The target is a bacterial NUDIX hydrolase.

Target sequence: MNPPPVAAAPSATLVLLRDAPKGVEVLLVRRNRRLDFHGGAWVFPGGRIDDADRASGVGELDAARRAAVRELQEEAGLTVDPEPLLHVSTWTTPEIAPKRFRTLFFVARGDGAVQVDGGEIHDHRWIAPRVALEQQIAGELELPPPQHVTLLMIEPFASVDDVLDSVRASEPIDFTPRFVRSAGDPVCLYEGDAGYETGVLDAPGARHRLWLSAPQWRYERS

Starting nanobody, numbered sequentially along the chain: QVQLVESGGGSVQPGGSLRLSCVVSGYTVRDFIVGWFRQVPGKGLEWVSGIIAEDGETYYADSVKGRFTISQDNAKNTVYLQMNSLKPEDTAMYYCAAVFSYSGSDFQLFYWGKGTQVTVSS

The two are predicted to dock like this:
Amino acid sequence: MNPPPVAAAPSATLVLLRDAPKGVEVLLVRRNRRLDFHGGAWVFPGGRIDDADRASGVGELDAARRAAVRELQEEAGLTVDPEPLLHVSTWTTPEIAPKRFRTLFFVARGDGAVQVDGGEIHDHRWIAPRVALEQQIAGELELPPPQHVTLLMIEPFASVDDVLDSVRASEPIDFTPRFVRSAGDPVCLYEGDAGYETGVLDAPGARHRLWLSAPQWRYERS
Amino acid sequence: QVQLVESGGGSVQPGGSLRLSCVVSGYTVRDFIVGWFRQVPGKGLEWVSGIIAEDGETYYADSVKGRFTISQDNAKNTVYLQMNSLKPEDTAMYYCAAVFSYSGSDFQLFYWGKGTQVTVSS
């Protein structure tokens, strides 16, 4: 019998895409000063939705777009229009965590010279999804599950337009992990997985899960 | 690489006590939120207890309140779970897990130990 979940603070994240000679690149930024070892995780720009983002009584989605654009400007010095931002996924911190965020992820086209803020963000990279995933396997780069799964979703496409068309044609995907163990390895179960409510990995039916086994994570969605 | 190693499991009779340890290596425990989870074979993970190591705030599942105490020793880079008044239903594999507390997307990166068995039986 667990305590009720802590309320999840609303947040927004922007997957900024550009065309490059070898396909699509995404903008990753390196958070923070406290993570001297490994240099910290590489993440998409983003942050909390604040009161200014909700001005004029806009709905959650539009407030999140405003926050994503504002955070991009603050963290990377880049500007994009909020209207073209396409909602691709929502990542919510597990119900069991004592501190929680509900984060809307958007994709958009962008380019330009990045200027990191020097405070929370110390570095940046424009990187091909396949290169980032390979570096994660090699232990050279640390990606949280949202970055990992999002890079997997983008990697098959040759152009930003193809990514955007795919996102327009799809419904946004929900990710609120529930953890189980399999042969010592953790597994994240997500909404729609046949075992999501029970924690039973072998339950027959739909899959929506991430196997956190070294060296290569395995994402399933059917 | 961040690694978590649990120890202190074993067999005890009902009413007994055990203290579990979660030793963190590769990074300072102070910047983590650390939790204890348990699993009975064939069931999902159950959250047991958690500590926000930066400020020392502690949290407990209702099933263990008053019997279990989570604590930390930053000098040893270790989190403890003191388990008193143990019951047969506390029998499980106990895991520690740690997560950095940042913005929403990076708060999904959990590091897990391999577990330590606790068995409570007559």
């Amino acid at each position: 019998m667990n305590p009720p979940p802590v309320a999840a603070a609303p947040s927004a994240t922007l997957v900024l895409l550009r065309d490059a000679p070898k396909g699509v690149e995404v903008l990753l930024v390196r958070r923070n000063r406290r993570l001297d070892f490994h240099g910290g995780a590489w993440v998409f720009p983003g942050g909390r939705i604040d009161d200014a983002d909700r001005a004029s009584g806009v709905g959650e989605l539009d407030a999140a777009r405003r926050a994503a654009v504002r955070e991009l400007q603050e963290e990377a010095g880049l500007t994009v229009d909020p209207e073209p931002l396409l909602h691709v996924s929502t990542w919510t911190t597990p119900e069991i965590a004592p501190k929680r965020f509900r984060t809307l992820f958007f994709v958009a086209r962008g380019d330009g010279a990045v200027q990191v803020d020097g405070g929370e963000i110390h570095d940046h990279r424009w990187i091909a999804p396949r290169v980032a995933l390979e570096q994660q396997i090699a232990g050279e780069l640390e990606l949280p599950p949202p970055q990992h799964v999002t890079l997997l979703m983008i990697e098959p496409f040759a152009s930003v337009d193809d990514v955007l068309d795919s996102v327009r044609a799809s419904e946004p995907i929900d990710f609120t992990p529930r953890f189980v163990r399999s042969a010592g390895d953790p597994v994240c179960l997500y909404e729609g997985d046949a075992g999501y409510e029970t924690g039973v990995l072998d339950a027959p039916g739909a899959r929506h899960r991430l196997w956190l086994s070294a060296p290569q994570w395995r994402y399933e969605r059917s | 690489q961040v690694q978590l190693v649990e120890s202190g499991g074993g067999s005890v009779q009902p009413g007994g006590s055990l203290r579990l340890s979660c030793v963190v290596s590769g990074y300072t425990v102070r910047d983590f939120i650390v939790g204890w989870f348990r699993q009975v074979p064939g069931k999902g993970l159950e959250w047991v207890s958690g500590i926000i190591a930066e400020d020392g705030e502690t949290y407990y599942a209702d099933s263990v309140k008053g019997r279990f105490t989570i604590s930390q020793d930053n000098a040893k880079n270790t989190v403890y779970l003191q388990m008193n008044s143990l019951k047969p239903e506390d029998t499980a594999m106990y895991y520690c897990a740690a997560v950095f507390s940042y913005s929403g997307s990076d708060f999904q990166l959990f590091y897990w130990g391999k577990g330590t068995q606790v068995t409570v039986s007559s």

Every structure here is modelled, and every gain, loss or tie is computed rather than measured.

Q: What does F110W, in the nanobody's CDR3, do?

A: It is predicted to stabilize the complex. Phenylalanine rests against target P94 and F179, and tryptophan keeps both while also reaching A97. The larger ring probably covers this nonpolar patch more fully. W110 enters the parent sequence.

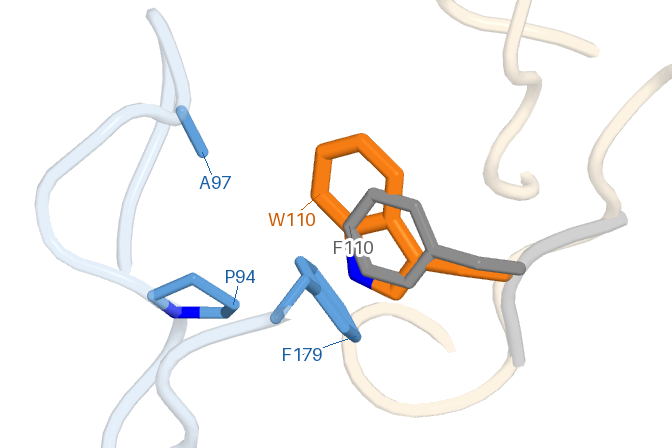
F110W beside target P94, A97 and F179, with the old side chain gray, the new one orange and target residues blue. Each close-up shows one of several predicted models, with close polar atoms joined by dashes; only those that persist from model to model count as bonds in the text.

Q: How does Q108F, also in CDR3, compare with this parent sequence?

A: Predicted binding is about the same. Glutamine touches target W91, P146 and P177 and hydrogen-bonds to the backbone of T92. Phenylalanine lies against W91, T92, T93 and P146 but cannot make that bond, so added packing may simply offset it. Q108 stays.

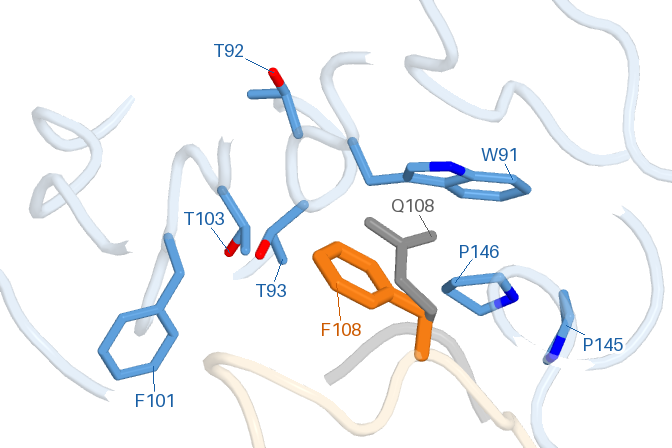
Q108F with target W91, T92, T93 and P146.

Q: What if CDR1 takes D31E and I33Q together?

A: The pair is expected to reduce affinity. The longer acid at 31 moves its salt bridge from target R34 to R33. Glutamine at 33 hydrogen-bonds to the backbone of target K99 but loses isoleucine's contact with P98. Either substitution could be responsible, and neither is kept.

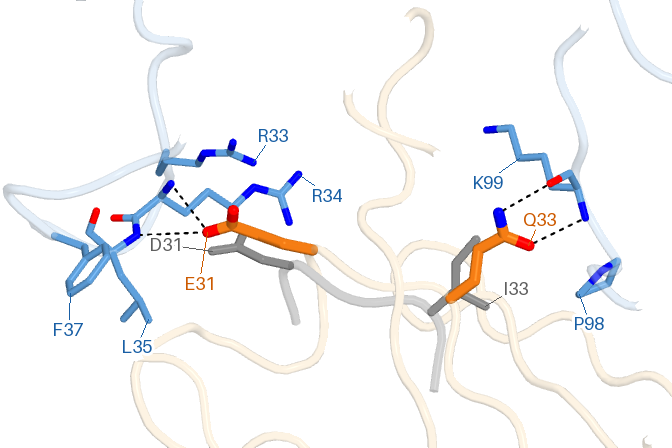
D31E and I33Q with target R33, R34, P98 and K99.

Q: And S103Y with G104K, in CDR3?

A: The prediction is essentially unchanged. Tyrosine touches target E120, whereas serine touched F101. Lysine, replacing a glycine that only grazed the target, forms salt bridges with target E71 and E75. These look attractive, but the cost of stripping water from charges or losing glycine's flexibility may cancel them. The pair is not adopted.

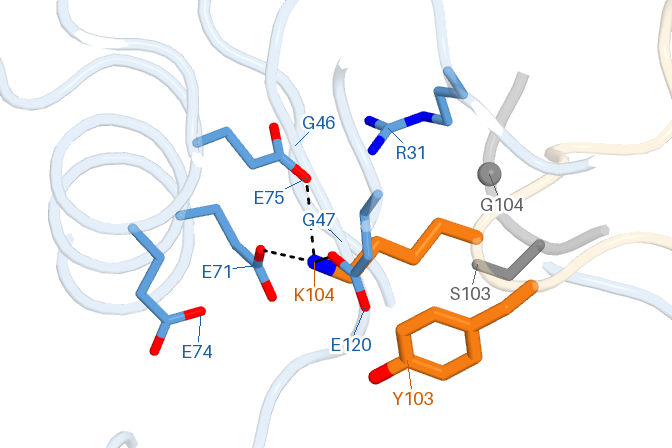
S103Y and G104K near target E71, E75 and E120, with the old binder laid onto the new pose.

Q: What happens when Q108F is combined with its neighbor L109N?

A: This round brings a predicted gain. F108 sits against target W91, T92, T103 and P146. Asparagine at 109 preserves leucine's contacts with target P144 and P145 and turns a simple contact with E142 into a hydrogen bond. Since Q108F alone was neutral, the benefit likely comes from giving that carboxylate a polar partner. Both substitutions are carried forward.

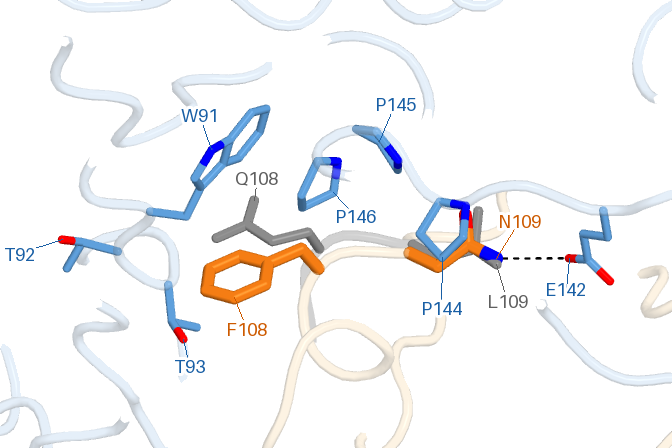
Q108F and L109N with target W91, T92, E142, P144, P145 and P146.

Q: Where does D106L, in CDR3, take the design?

A: To a large predicted loss. Aspartate only brushes target R31, A41 and V43, yet leucine finds no lasting partner and the nanobody shifts on the target. Such faint contacts hardly explain the size of the effect; the acid may support the loop's shape or suit the nearby positive charge. D106 remains.

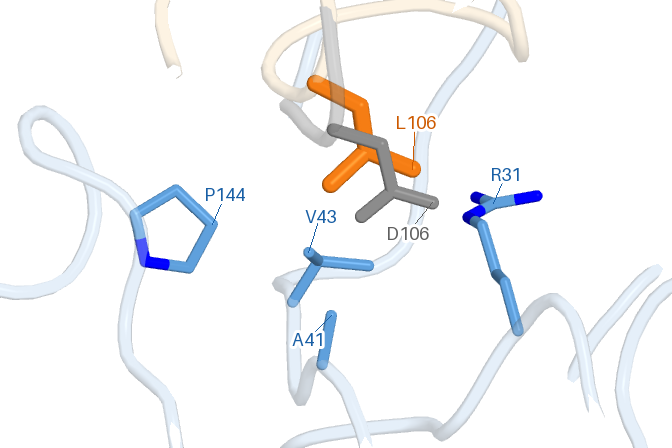
D106L near target R31, A41 and V43.

Q: What about F108L?

A: Little change in affinity is expected. Leucine holds on to target W91 and P146 and picks up P177 while giving up T92 and T103. An aromatic ring seems optional here, and the parent sequence keeps F108.

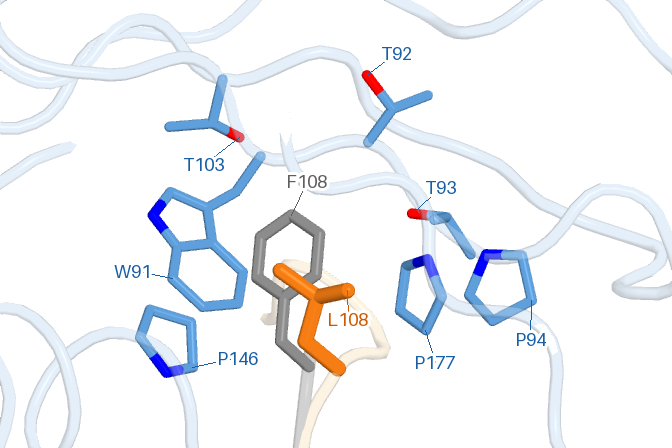
F108L with target W91, T92, T103, P146 and P177.

Q: Back in CDR1, how does D31T fare?

A: It is predicted to bind worse. Aspartate forms a salt bridge with target R34, whereas uncharged threonine makes no persistent contact. Losing that charge pair is the likely cause, so D31 is retained.

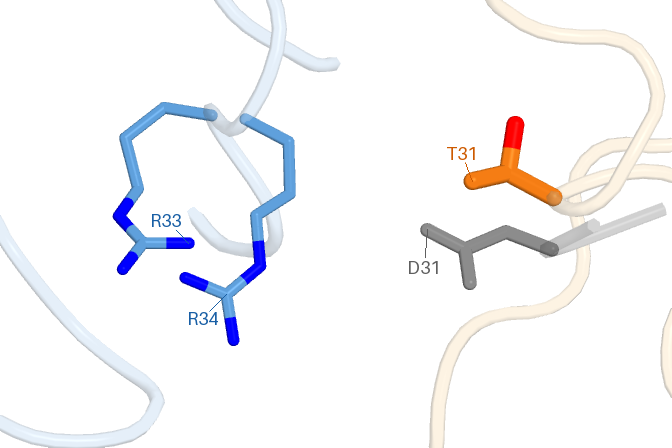
D31T near target R33 and R34.

Q: What is the effect of I52Y in CDR2?

A: The substitution is predicted to destabilize the complex. Isoleucine nestles against target P98. Tyrosine meets K99 instead, and the binding pose moves. The long ring apparently cannot reproduce the close fit against proline, and I52 stays.

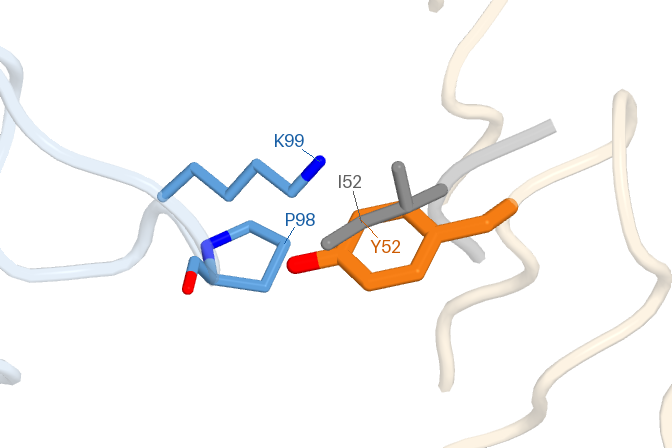
I52Y beside target P98 and K99.

Q: Suppose CDR3 takes N109D?

A: Affinity is expected to fall sharply. Asparagine donates a hydrogen bond to target E142, but aspartate, almost identical in shape, puts a negative charge beside that acid. Contact with target P145 disappears and the nanobody repositions. Repulsion is the natural explanation, and N109 is kept.

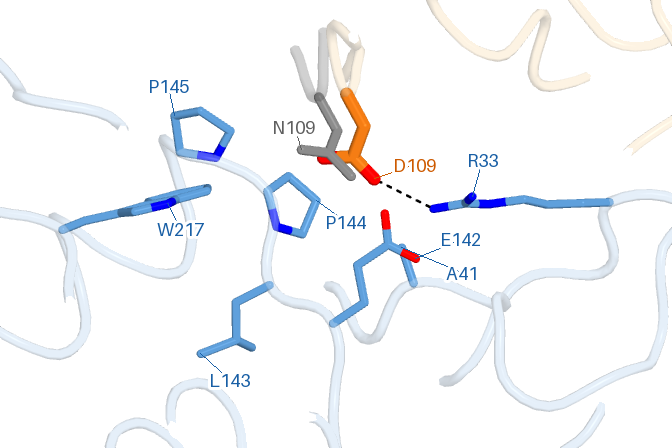
N109D with target E142, P144 and P145.

Q: Returning to position 106, what does D106V give?

A: It is predicted to bind much worse. Valine loses aspartate's light contacts with target R31, A41 and V43, and the pose moves again. Leucine and valine differ in size and branching yet fare alike, which suggests that the missing carboxylate is what matters. The parent sequence is unchanged.

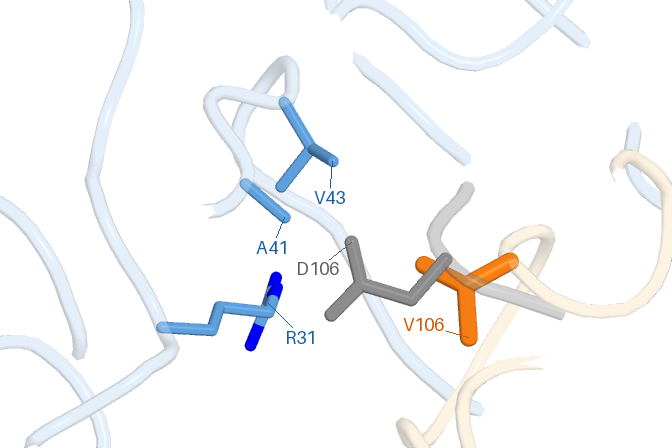
D106V near target R31, A41 and V43.

Q: How do Y102R and F108I behave together in CDR3?

A: They produce a large predicted loss. Tyrosine lies against target R33, while arginine makes no stable contact and may be repelled there. Isoleucine at 108 retains target W91 and P146 but not T92 or T103. The tolerance for leucine at 108 casts suspicion on Y102R, although isoleucine branches differently and neither substitution is tested alone. Both are dropped.

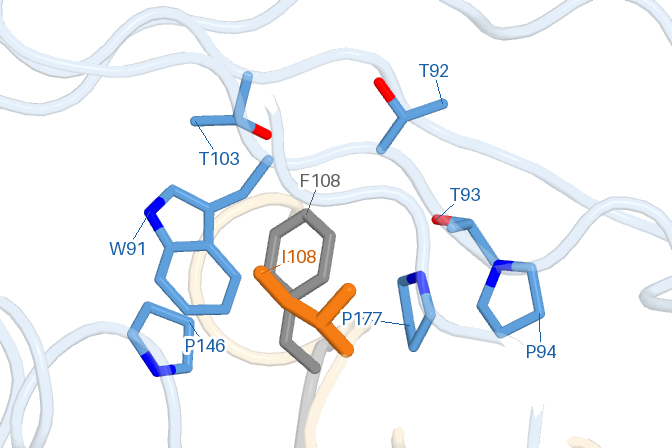
F108I with target W91, T92, T103 and P146.

Q: What follows from S105D in CDR3?

A: It is expected to enhance affinity. Serine touches target V43 and hydrogen-bonds to Q147. Aspartate keeps V43 and exchanges that bond for a salt bridge with R31, plausibly a better match for this arginine-rich region. Elsewhere, framework Q39 gains a hydrogen bond to the backbone of target R181. D105 joins the parent sequence.

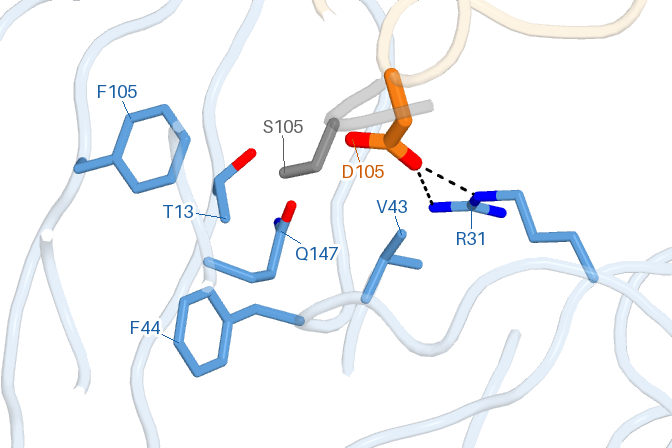
S105D with target R31, V43 and Q147.

Q: With that parent sequence, what does F108H do?

A: There is no clear predicted gain or loss. Histidine keeps target W91, T92 and P146 and trades T93 for P177. Glutamine, phenylalanine, leucine and histidine all reach W91 and P146, which may be most of what this position needs. F108 stays.

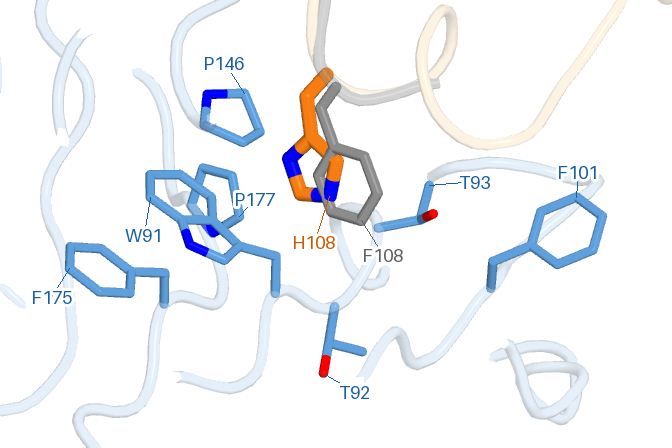
F108H with target W91, T92, T93, P146 and P177.

Q: In CDR2, how does I52S compare?

A: It is predicted to destabilize the complex greatly. Serine loses isoleucine's contact with target P98, and the distant salt bridge from binder D105 to target R31 also disappears. Taken with I52Y, this suggests that P98 needs a nonpolar partner of intermediate size. Isoleucine is retained.

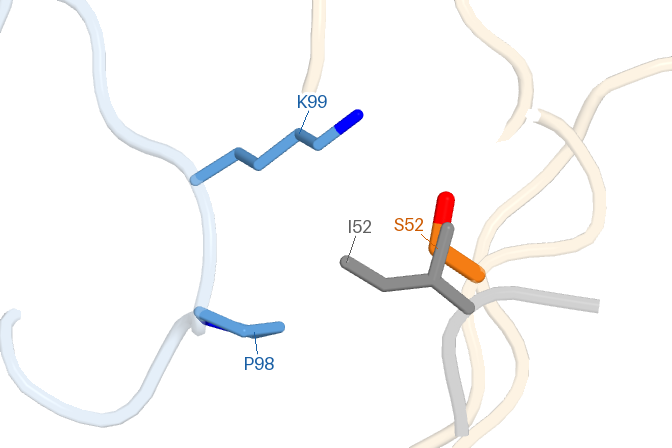
I52S near target P98 and K99.

Q: What comes of Y111D in CDR3?

A: The design is expected to bind far worse. Tyrosine lies against target E142 and hydrogen-bonds to both it and R33. Aspartate holds neither, probably because it is too short and shares the charge of E142. Y111 is kept.

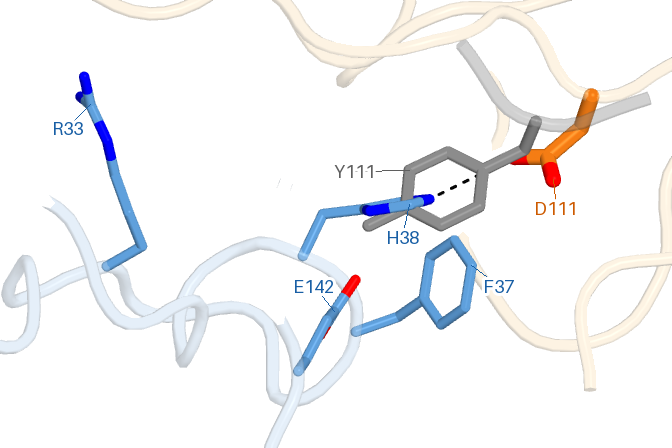
Y111D with target R33 and E142.

The best design overall carries S105D, Q108F, L109N and F110W. It is predicted to bind far better than the starting nanobody, and its interface is modelled with confidence.

Final sequence: QVQLVESGGGSVQPGGSLRLSCVVSGYTVRDFIVGWFRQVPGKGLEWVSGIIAEDGETYYADSVKGRFTISQDNAKNTVYLQMNSLKPEDTAMYYCAAVFSYSGDDFFNWYWGKGTQVTVSS

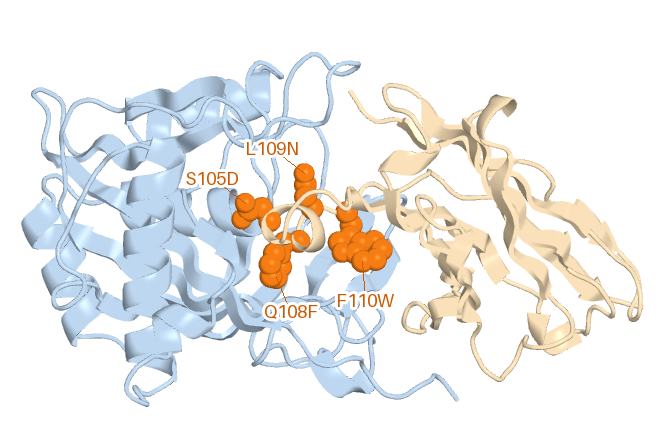
The final complex, with the target pale blue, the binder pale orange and side chains that differ from the start as orange spheres.

What does this target want from a binder? The predictions favor well-fitted nonpolar side chains over its proline-rich loop: tryptophan at binder 110 against target P94, I96 and F179, and isoleucine at 52 against P98. Binder I33, F37, W47, Y59 and F107 surround the same loop, while L45 and W112 cover target F179, though these are not tested individually.

Along the target's arginines, the predictions favor aspartates. In the final model, binder D31 pairs with target R34, D105 with R31 and D106 with R33, and binder Y102 lies against R33 and R34. Target E142 is best served by neutral hydrogen-bond donors, asparagine at binder 109 and tyrosine at 111. Binder position 108, facing target W91 and P146, accepts several side chains.

The predictions argue against placing acids beside target E142, removing the acid at binder 31, making 106 hydrophobic, or putting a small polar residue or a bulky ring at 52.